# Side-chain changes in an antibody Fv against a PEP-CTERM protein

A phenylalanine at the start of a glycine-rich loop is the landmark of this site, surrounded by other aromatic residues and a few acidic ones. The target is a PEP-CTERM protein-sorting domain-containing protein from Thermodesulfobacteriota, and the binder is an antibody Fv. Every structure here is computed, and every verdict on binding rests on a predicted interface rather than a measurement.

Target sequence: MLRKILAALAFTSFLTVSAIPCQATVAIDPALGWSGEFAWFGGIGPIGFITTPNEDEWWSSDWSITTSSDCVMPLVTAFDQYAVGDEFAFYFDNVLTGWTSTHHDGSGYFHGVYDDLALTAGTHSFTFFVTATAPDLFEGSAMADFSAVEPAAVPEPSSLLLLGAGLGTLGLYRRRHRSRAVVSRAYGGRN

Starting design: VH: QVQLVQSGAEVKKPGASVKVSCKASGYNINFYYLSWVRQAPGQGLEWMGWIVFVEDVTSYNQKLQGRVTMTTDTSTSTAYMELRSLRSDDTAVYYCARPLPKGGHDLAYWGQGTLVTVSS VL: DIVMTQSPDSLAVSLGERATINCKSSQSLRSFNLKRNALTWYQQKPGQPPKLLIYWASTRASGVPDRFSGSGSGTDFTLTISSLQAEDVAVYYCQSYYNNTVTFGQGTKLEIK

In silico complex, binder last:
Amino acid sequence: MLRKILAALAFTSFLTVSAIPCQATVAIDPALGWSGEFAWFGGIGPIGFITTPNEDEWWSSDWSITTSSDCVMPLVTAFDQYAVGDEFAFYFDNVLTGWTSTHHDGSGYFHGVYDDLALTAGTHSFTFFVTATAPDLFEGSAMADFSAVEPAAVPEPSSLLLLGAGLGTLGLYRRRHRSRAVVSRAYGGRN
Amino acid sequence: QVQLVQSGAEVKKPGASVKVSCKASGYNINFYYLSWVRQAPGQGLEWMGWIVFVEDVTSYNQKLQGRVTMTTDTSTSTAYMELRSLRSDDTAVYYCARPLPKGGHDLAYWGQGTLVTVSS
Amino acid sequence: DIVMTQSPDSLAVSLGERATINCKSSQSLRSFNLKRNALTWYQQKPGQPPKLLIYWASTRASGVPDRFSGSGSGTDFTLTISSLQAEDVAVYYCQSYYNNTVTFGQGTKLEIK
């Protein structure tokens, strides 16, 4: 009876393929962000490779970040290189998030940009999906940038006072004007 | 643990259709290729196609003459393979299989197989 | 479409001896970006699903014994079992992936002589 039970457990173990561990994700340091290459092979589909210091670990297809508090990632980008025609979709926590903007640069390379991504405290994941490839190619590589996170914004008391008391401070005006100049030029209708 | 559990054996007449299910557990089915591979008795492996769940993108073996459709149900973590206009040479064990990483095609995880018998 | 051709169709090897199985593709399987070959090997025992052995031509899957090795580049690939054991009796398949299409070789049956 015991030998039959042990044999059954051994057969079950083979069927589960439990000996193959899950792939590790590439960790994003919240304080530093992450920049580097990712790659795909086979045409359109999920990405399969992210650059690492150890080439034997190039099997990763996901990034992760763990934050201790609610925060904002100011910038996520993915942009094409080498062959013109590759395009990507952005997935955040397994959901198609889309980009806040896209463009093709002067060389014709696709850029996806997501501004001010909100992150709740905890662990989050990121990946890309290849939605288009350069003509007659079914593999490639591209660049990704994930910025360092910043604390979640809290309404400034002076912003509330400005609404109630009118315009009074040159410093707030300068700060708002500079911020609006940078933000409104590319991201006026973001979110 | 990653598991792929398939529906039970089926017996069909020529001209009918069959729909084999593959229930996934231990991972998020939405972000992996799932391949369907069949094997006729005493024969080799034949790739039928793959599906990427989150985008419903498919690639089919053109030798199946447009008779195959692959779909998913994310609410039940289940994939389906439907083969239409069955012929006796469609008698085979049908497998679903998942690659190691996302974006790979090295099929590391296999279902137990589903025997489909097509006879008059 | 890629054609994958294995040789021989069947092979008998004495215990402890070297077994060699060849796979040839009709097109190069080398990736420009990864500088690796998209060639996979599987082992299948009677009544079981296939088991992943080797991927990217030469990388052993987790839990695969050191006696299994893969080599080759471009169109010509080899699976080698350096010292055959009784549990290695199986059918072996090579597989390519190219232009969204998966293709298997016809298989090689390995037996104990």

Numbering runs sequentially along each chain, not by an antibody scheme. Initially the light chain gathers around target Phe41 and Glu139, while the heavy chain covers target Ile44, Pro46, Tyr91 and Phe129.

## Heavy-chain Val54→Met + Tyr109→Ser

Heavy-chain Val54, in CDR-H2, rests against target Tyr91 and Phe129, whereas Tyr109 in CDR-H3 has no steady contact. The pair leaves a much weaker predicted binder than the start. No reliable pose emerges, so new contacts cannot be described. Methionine may fit the aromatic patch poorly, or losing the tyrosine may unsettle CDR-H3.

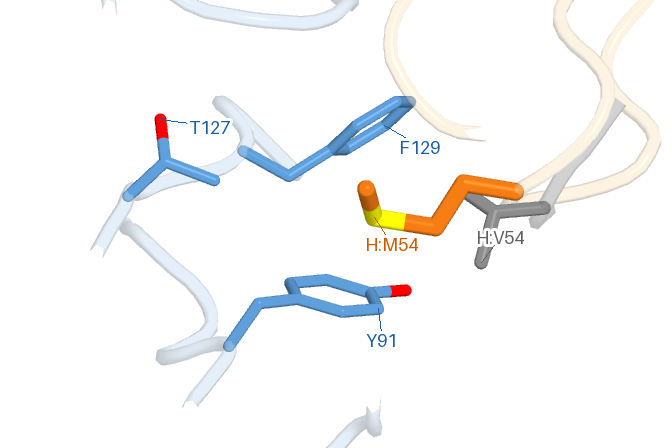
Heavy-chain Val54→Met, laid onto the earlier pose near target Tyr91, Thr127 and Phe129, with the old side chain gray, the new one orange and target residues blue. Each close-up shows one of several predicted models, with close polar atoms joined by dashes; the discussion ignores those that don't recur across predictions.

## Light-chain Asn33→Phe + Arg36→Lys

In CDR-L1, Asn33 hydrogen-bonds to target Glu139 and touches Gly140, while Arg36 lies against target Trp58. Swapped into the starting design, these mutations boost predicted binding, and both are carried forward. Phe33 gives up the hydrogen bonds but spreads across target Tyr82, Glu139, Gly140 and Ser141, and Lys36 keeps the Trp58 contact. Broader packing by the ring is a plausible cause, although neither mutation is tested alone.

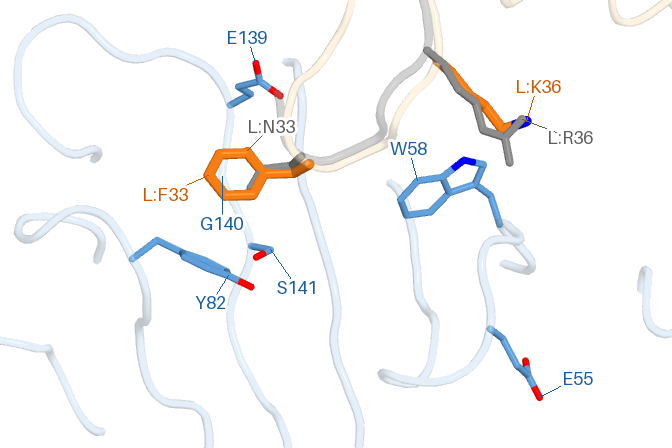
Light-chain Asn33→Phe + Arg36→Lys, with target Trp58, Tyr82, Glu139, Gly140 and Ser141.

## Heavy-chain Phe31→Tyr + light-chain Tyr97→Trp

Heavy-chain Phe31 contacts target Tyr91 and Asn94. Light-chain Tyr97, in CDR-L3, touches target Phe41, Gly42 and Phe138 and hydrogen-bonds to the Gly42 backbone. Against the best design so far, this mutant's predicted binding is far worse. Tyr31 adds hydrogen bonds to the backbone of target Asn94 and Val95, but Trp97 loses both the Gly42 bond and Phe138. Those losses may outweigh the gains, though the two effects cannot be separated.

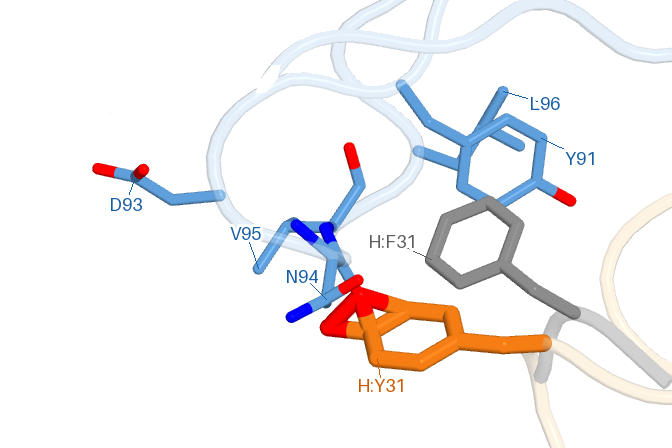
Heavy-chain Phe31→Tyr near target Tyr91, Asn94 and Val95, with the old binder laid onto the new pose.

## Heavy-chain Glu55→Trp + light-chain Phe32→His

Heavy-chain Glu55 hydrogen-bonds to target Tyr91 and touches Phe129, and light-chain Phe32 bonds through its backbone to target Glu139. These mutations leave a weaker binder in the prediction. The pose shifts, with His32 keeping the backbone bond and Trp55 moving to target Ala89, Leu96 and Thr131. The bulky indole's departure from Tyr91 and Phe129 is the likelier, though unproven, cause.

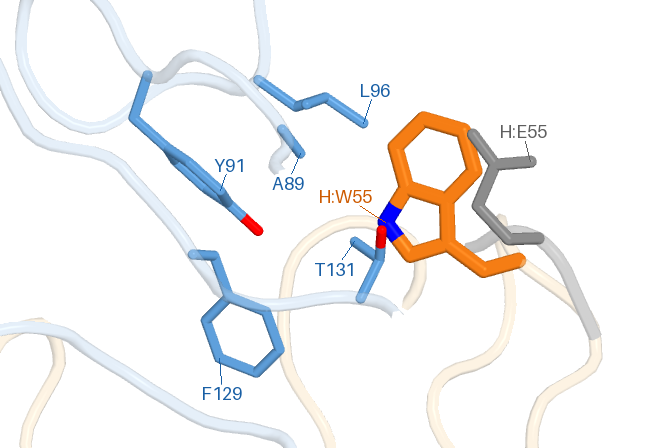
Heavy-chain Glu55→Trp, with target Ala89, Tyr91, Leu96, Phe129 and Thr131.

## Light-chain Lys36→Trp

Light-chain Lys36 lies against target Trp58. Placed in the best design so far, tryptophan impairs predicted binding. It meets target Trp59 instead, in a shifted pose. Arginine and lysine both offer a flexible, positively charged chain, which may suit this tryptophan pair and its acidic neighbours better than a rigid ring does.

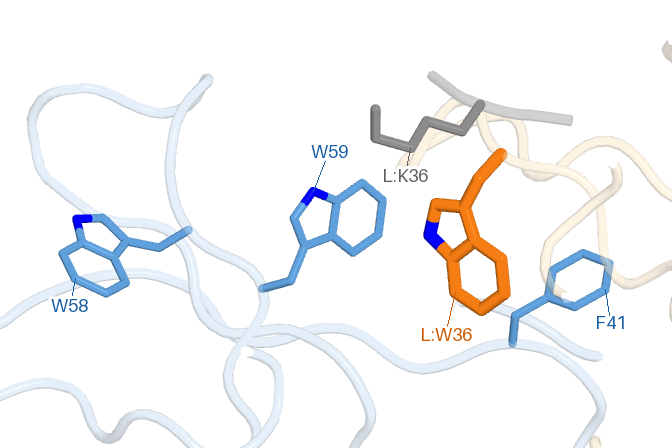
Light-chain Lys36→Trp, with target Phe41, Trp58 and Trp59.

## Heavy-chain Pro101→Tyr

Heavy-chain Pro101, in CDR-H3, has no steady contact with the target. Compared with the best design so far, the tyrosine mutant is predicted to bind better, and it is carried forward. The pose adjusts, and Tyr101 reaches target Phe49 and Trp58. The gain belongs to this mutation alone and probably reflects new aromatic packing, although removing proline may also free the loop.

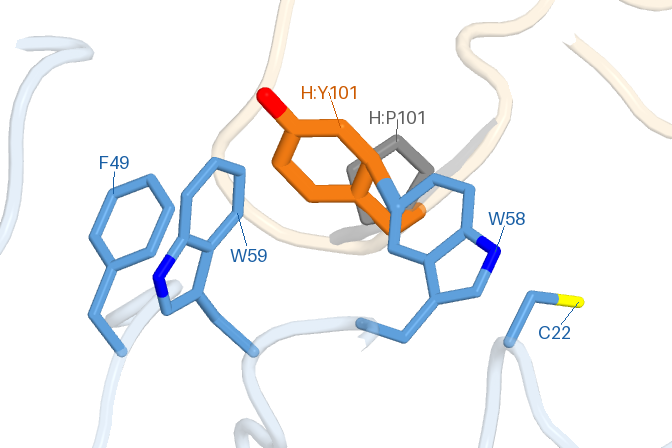
Heavy-chain Pro101→Tyr near target Phe49, Trp58 and Trp59, with the old binder laid onto the new pose.

## Heavy-chain Ile29→Phe + light-chain Phe32→Tyr

Heavy-chain Ile29 makes no lasting contact, and light-chain Phe32 holds target Glu139 through its backbone. The pair leaves an about equally good predicted binder and is not retained. Phe29 stays off the target, and Tyr32 preserves the bond. In the shifted pose, target Gly42 trades hydrogen bonds with heavy-chain Tyr33 and light-chain Tyr97 for bonds with light-chain Asn99 and Asn100, perhaps an even exchange.

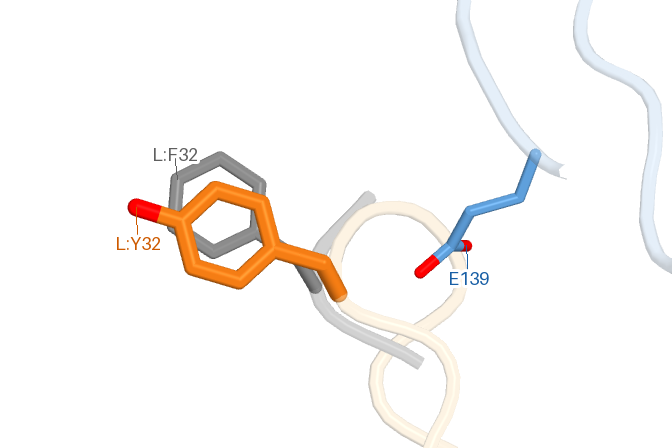
Light-chain Phe32→Tyr beside target Glu139.

## Light-chain Thr59→Asn

Light-chain Thr59, in CDR-L2, does not steadily touch the target. Introducing asparagine does not appreciably alter predicted binding, so threonine stays. Asn59 also forms no steady contact, as might be expected of a small polar exchange outside the interface.

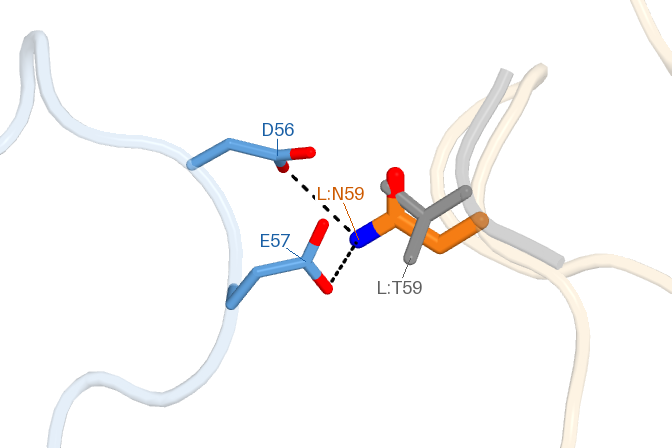
Light-chain Thr59→Asn, with target Asp56 and Glu57.

## Light-chain Arg30→Ser + Thr59→Asn

Neither light-chain Arg30, in CDR-L1, nor Thr59 has a stable partner on the target. The double mutant's computed binding is roughly equivalent to that of the best design so far, and it is set aside. Ser30 only grazes target Glu139, and Asn59 remains free. A pose shift brings heavy-chain Tyr101 and light-chain Tyr55 against target Trp59, without evident benefit.

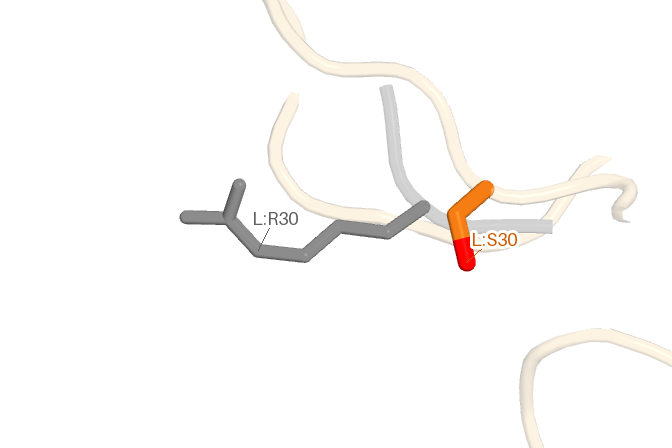
Light-chain Arg30→Ser, with no target residue close enough to be drawn.

## Light-chain Arg30→Ser + Phe32→Tyr

Here the unengaged Arg30 changes together with Phe32, whose backbone bonds to target Glu139. The result is expected to be a comparable binder and is not kept. Ser30 brushes Glu139, and Tyr32 maintains the bond. As the pose moves, target Trp59 gains contacts, Gly42 exchanges heavy-chain Tyr33 for light-chain Asn99, and Phe41 loses light-chain Leu34. These changes seem to balance.

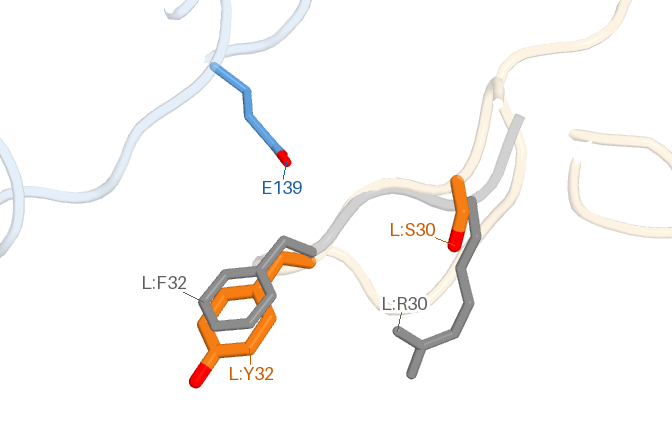
Light-chain Arg30→Ser + Phe32→Tyr, with target Glu139.

## Heavy-chain Tyr33→Ser + Tyr101→Trp

Heavy-chain Tyr33, in CDR-H1, lies over target Gly42, Gly45 and Pro46 and hydrogen-bonds to the backbone of Gly42 and Ile44. Tyr101 contacts target Phe49 and Trp58. Together the replacements impair modelled binding relative to the best design so far. Ser33 has no steady contact, and Trp101 moves to target Trp59 as the pose shifts. Either loss could be responsible, and a new salt bridge between light-chain Lys35 and target Glu55 does not compensate.

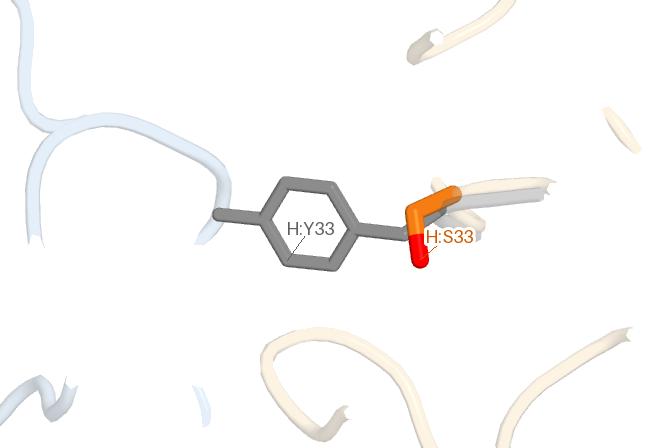
Heavy-chain Tyr33→Ser, with the old binder laid onto the new pose and no target residue close enough to be drawn.

## Light-chain Arg30→Ser

Light-chain Arg30, which has no steady contact, now changes alone. Predicted binding is judged much the same as for the best design so far, and arginine remains. Ser30 skims target Glu139, while the pose shifts and light-chain Leu34 leaves target Phe41. The positive charge at position 30 appears dispensable.

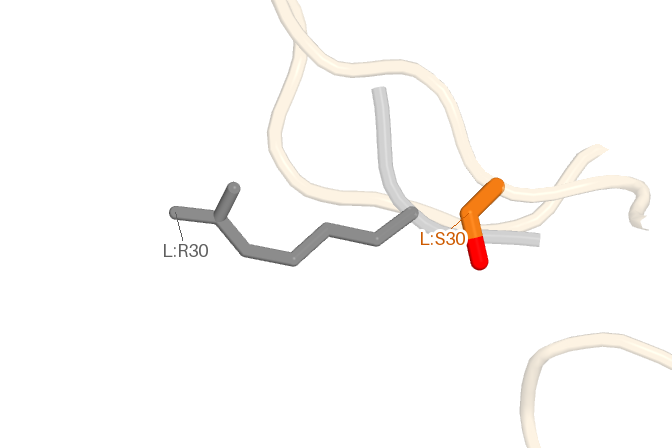
Light-chain Arg30→Ser, with no target residue near enough to appear.

## Heavy-chain Gly103→Asp

Heavy-chain Gly103, in CDR-H3, lightly touches target Gly42, Pro46, Ile47 and Gly48. Aspartate leaves a weaker predicted binder. It contacts target Trp40, Phe41, Ile47 and Gly48 and hydrogen-bonds to the backbone of Phe41 and Gly42, but the pose shifts and heavy-chain Tyr101 loses target Phe49. Burying a charge in this tight, largely nonpolar space probably costs more than the new bonds return.

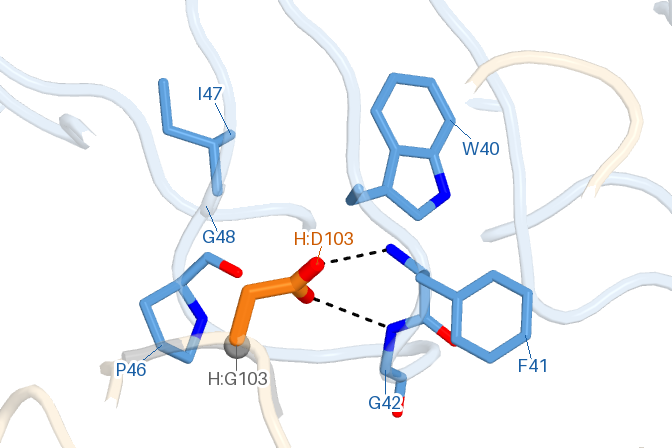
Heavy-chain Gly103→Asp, with target Trp40, Phe41, Gly42, Pro46, Ile47 and Gly48.

## Light-chain Phe32→Tyr

Light-chain Phe32 engages target Glu139 through a backbone hydrogen bond. Made singly in the best design so far, the mutation has little effect on predicted binding and is not adopted. The bond survives a shift in pose, presumably because it does not involve the ring or its added hydroxyl.

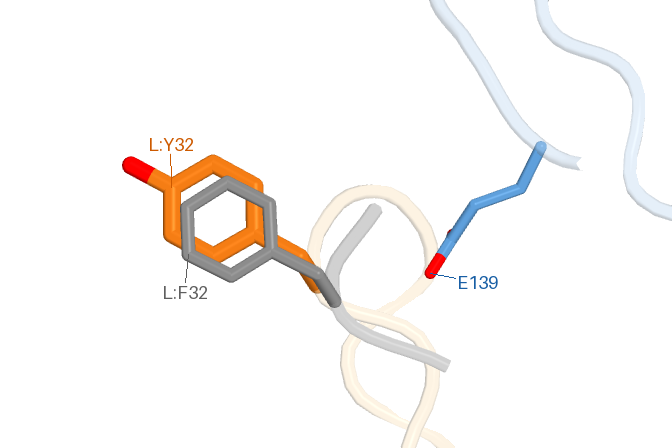
The single mutation light-chain Phe32→Tyr, with target Glu139.

## Heavy-chain Tyr33→Phe

Heavy-chain Tyr33 both covers the target's glycine-rich loop and hydrogen-bonds to its backbone at Gly42 and Ile44. The phenylalanine mutant is predicted to bind about as well as the best design so far, which stays unchanged. Phe33 loses those bonds but keeps target Gly45 and Pro46. The ring may matter more than the hydroxyl, although the shifted pose could compensate, since light-chain Asn99 now bonds to Gly42.

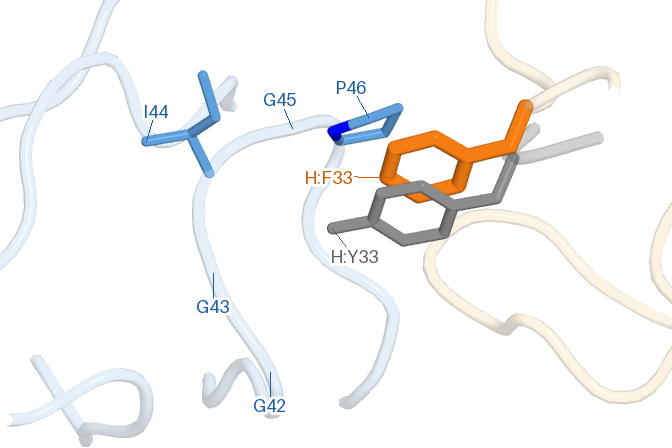
Heavy-chain Tyr33→Phe, with the target loop from Gly42 to Pro46.

## Heavy-chain Val54→Gln + light-chain Phe32→Arg

Heavy-chain Val54 touches target Phe129, and light-chain Phe32 has its backbone bond to target Glu139. The pair leaves a binder of similar predicted strength and is not retained. In a shifted pose, Gln54 reaches target Tyr91 as well as Phe129, while Arg32 makes only slight contact with Glu139 despite their opposite charges. Position 54 can apparently hold a longer side chain, so length alone is unlikely to explain the earlier methionine mutant.

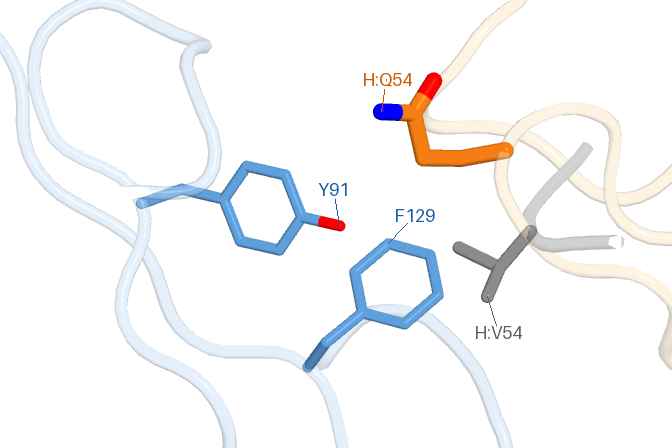
Heavy-chain Val54→Gln near target Tyr91 and Phe129, with the old binder laid onto the new pose.

## The resulting design

The best design overall carries light-chain Asn33→Phe + Arg36→Lys and heavy-chain Pro101→Tyr. It is predicted to bind far better than the start, with a confidently modelled interface.

Final design: VH: QVQLVQSGAEVKKPGASVKVSCKASGYNINFYYLSWVRQAPGQGLEWMGWIVFVEDVTSYNQKLQGRVTMTTDTSTSTAYMELRSLRSDDTAVYYCARPLYKGGHDLAYWGQGTLVTVSS VL: DIVMTQSPDSLAVSLGERATINCKSSQSLRSFFLKKNALTWYQQKPGQPPKLLIYWASTRASGVPDRFSGSGSGTDFTLTISSLQAEDVAVYYCQSYYNNTVTFGQGTKLEIK

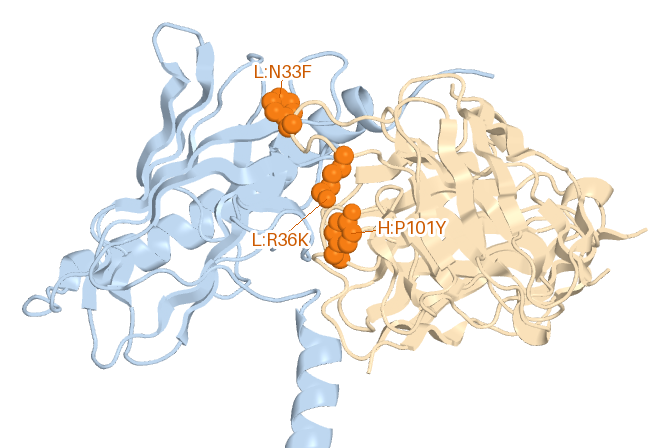
The final complex, with the target pale blue, the binder pale orange and the side chains that differ from the start as orange spheres.

## What the target wants from a binder

The predictions favor aromatic packing spread over several patches. Heavy-chain Tyr101 against target Phe49 and Trp58 is the best-supported gain. Light-chain Phe33 across target Tyr82 and Glu139 to Ser141 is favored in combination with Lys36, whose flexible chain ends up against target Trp59. The glycine-rich loop appears to suit tyrosine or phenylalanine at heavy-chain 33, tyrosine at light-chain 97 and glycine at heavy-chain 103.

Around these, light-chain Ser31, Leu34, Ala38 and Trp56 enclose target Phe41, and Ser31 and the Phe32 backbone hydrogen-bond to target Glu139. Heavy-chain Phe31, Val52 and Val54 cover the target's Tyr91 and Phe129 patch, while Lys102 forms a salt bridge with target Asp62. Light-chain positions 30, 32 and 59 tolerate some change without predicted gain.

The predictions disfavor tryptophan at light-chain 36 and aspartate at heavy-chain 103. Less certainly, because each comes with another mutation, they disfavor tryptophan at heavy-chain 55 or 101 or light-chain 97, serine at heavy-chain 33, and the pairing of heavy-chain Met54 with Ser109. Extra hydrogen bonds or a larger ring do not in themselves improve predicted binding, especially when existing aromatic contacts are displaced.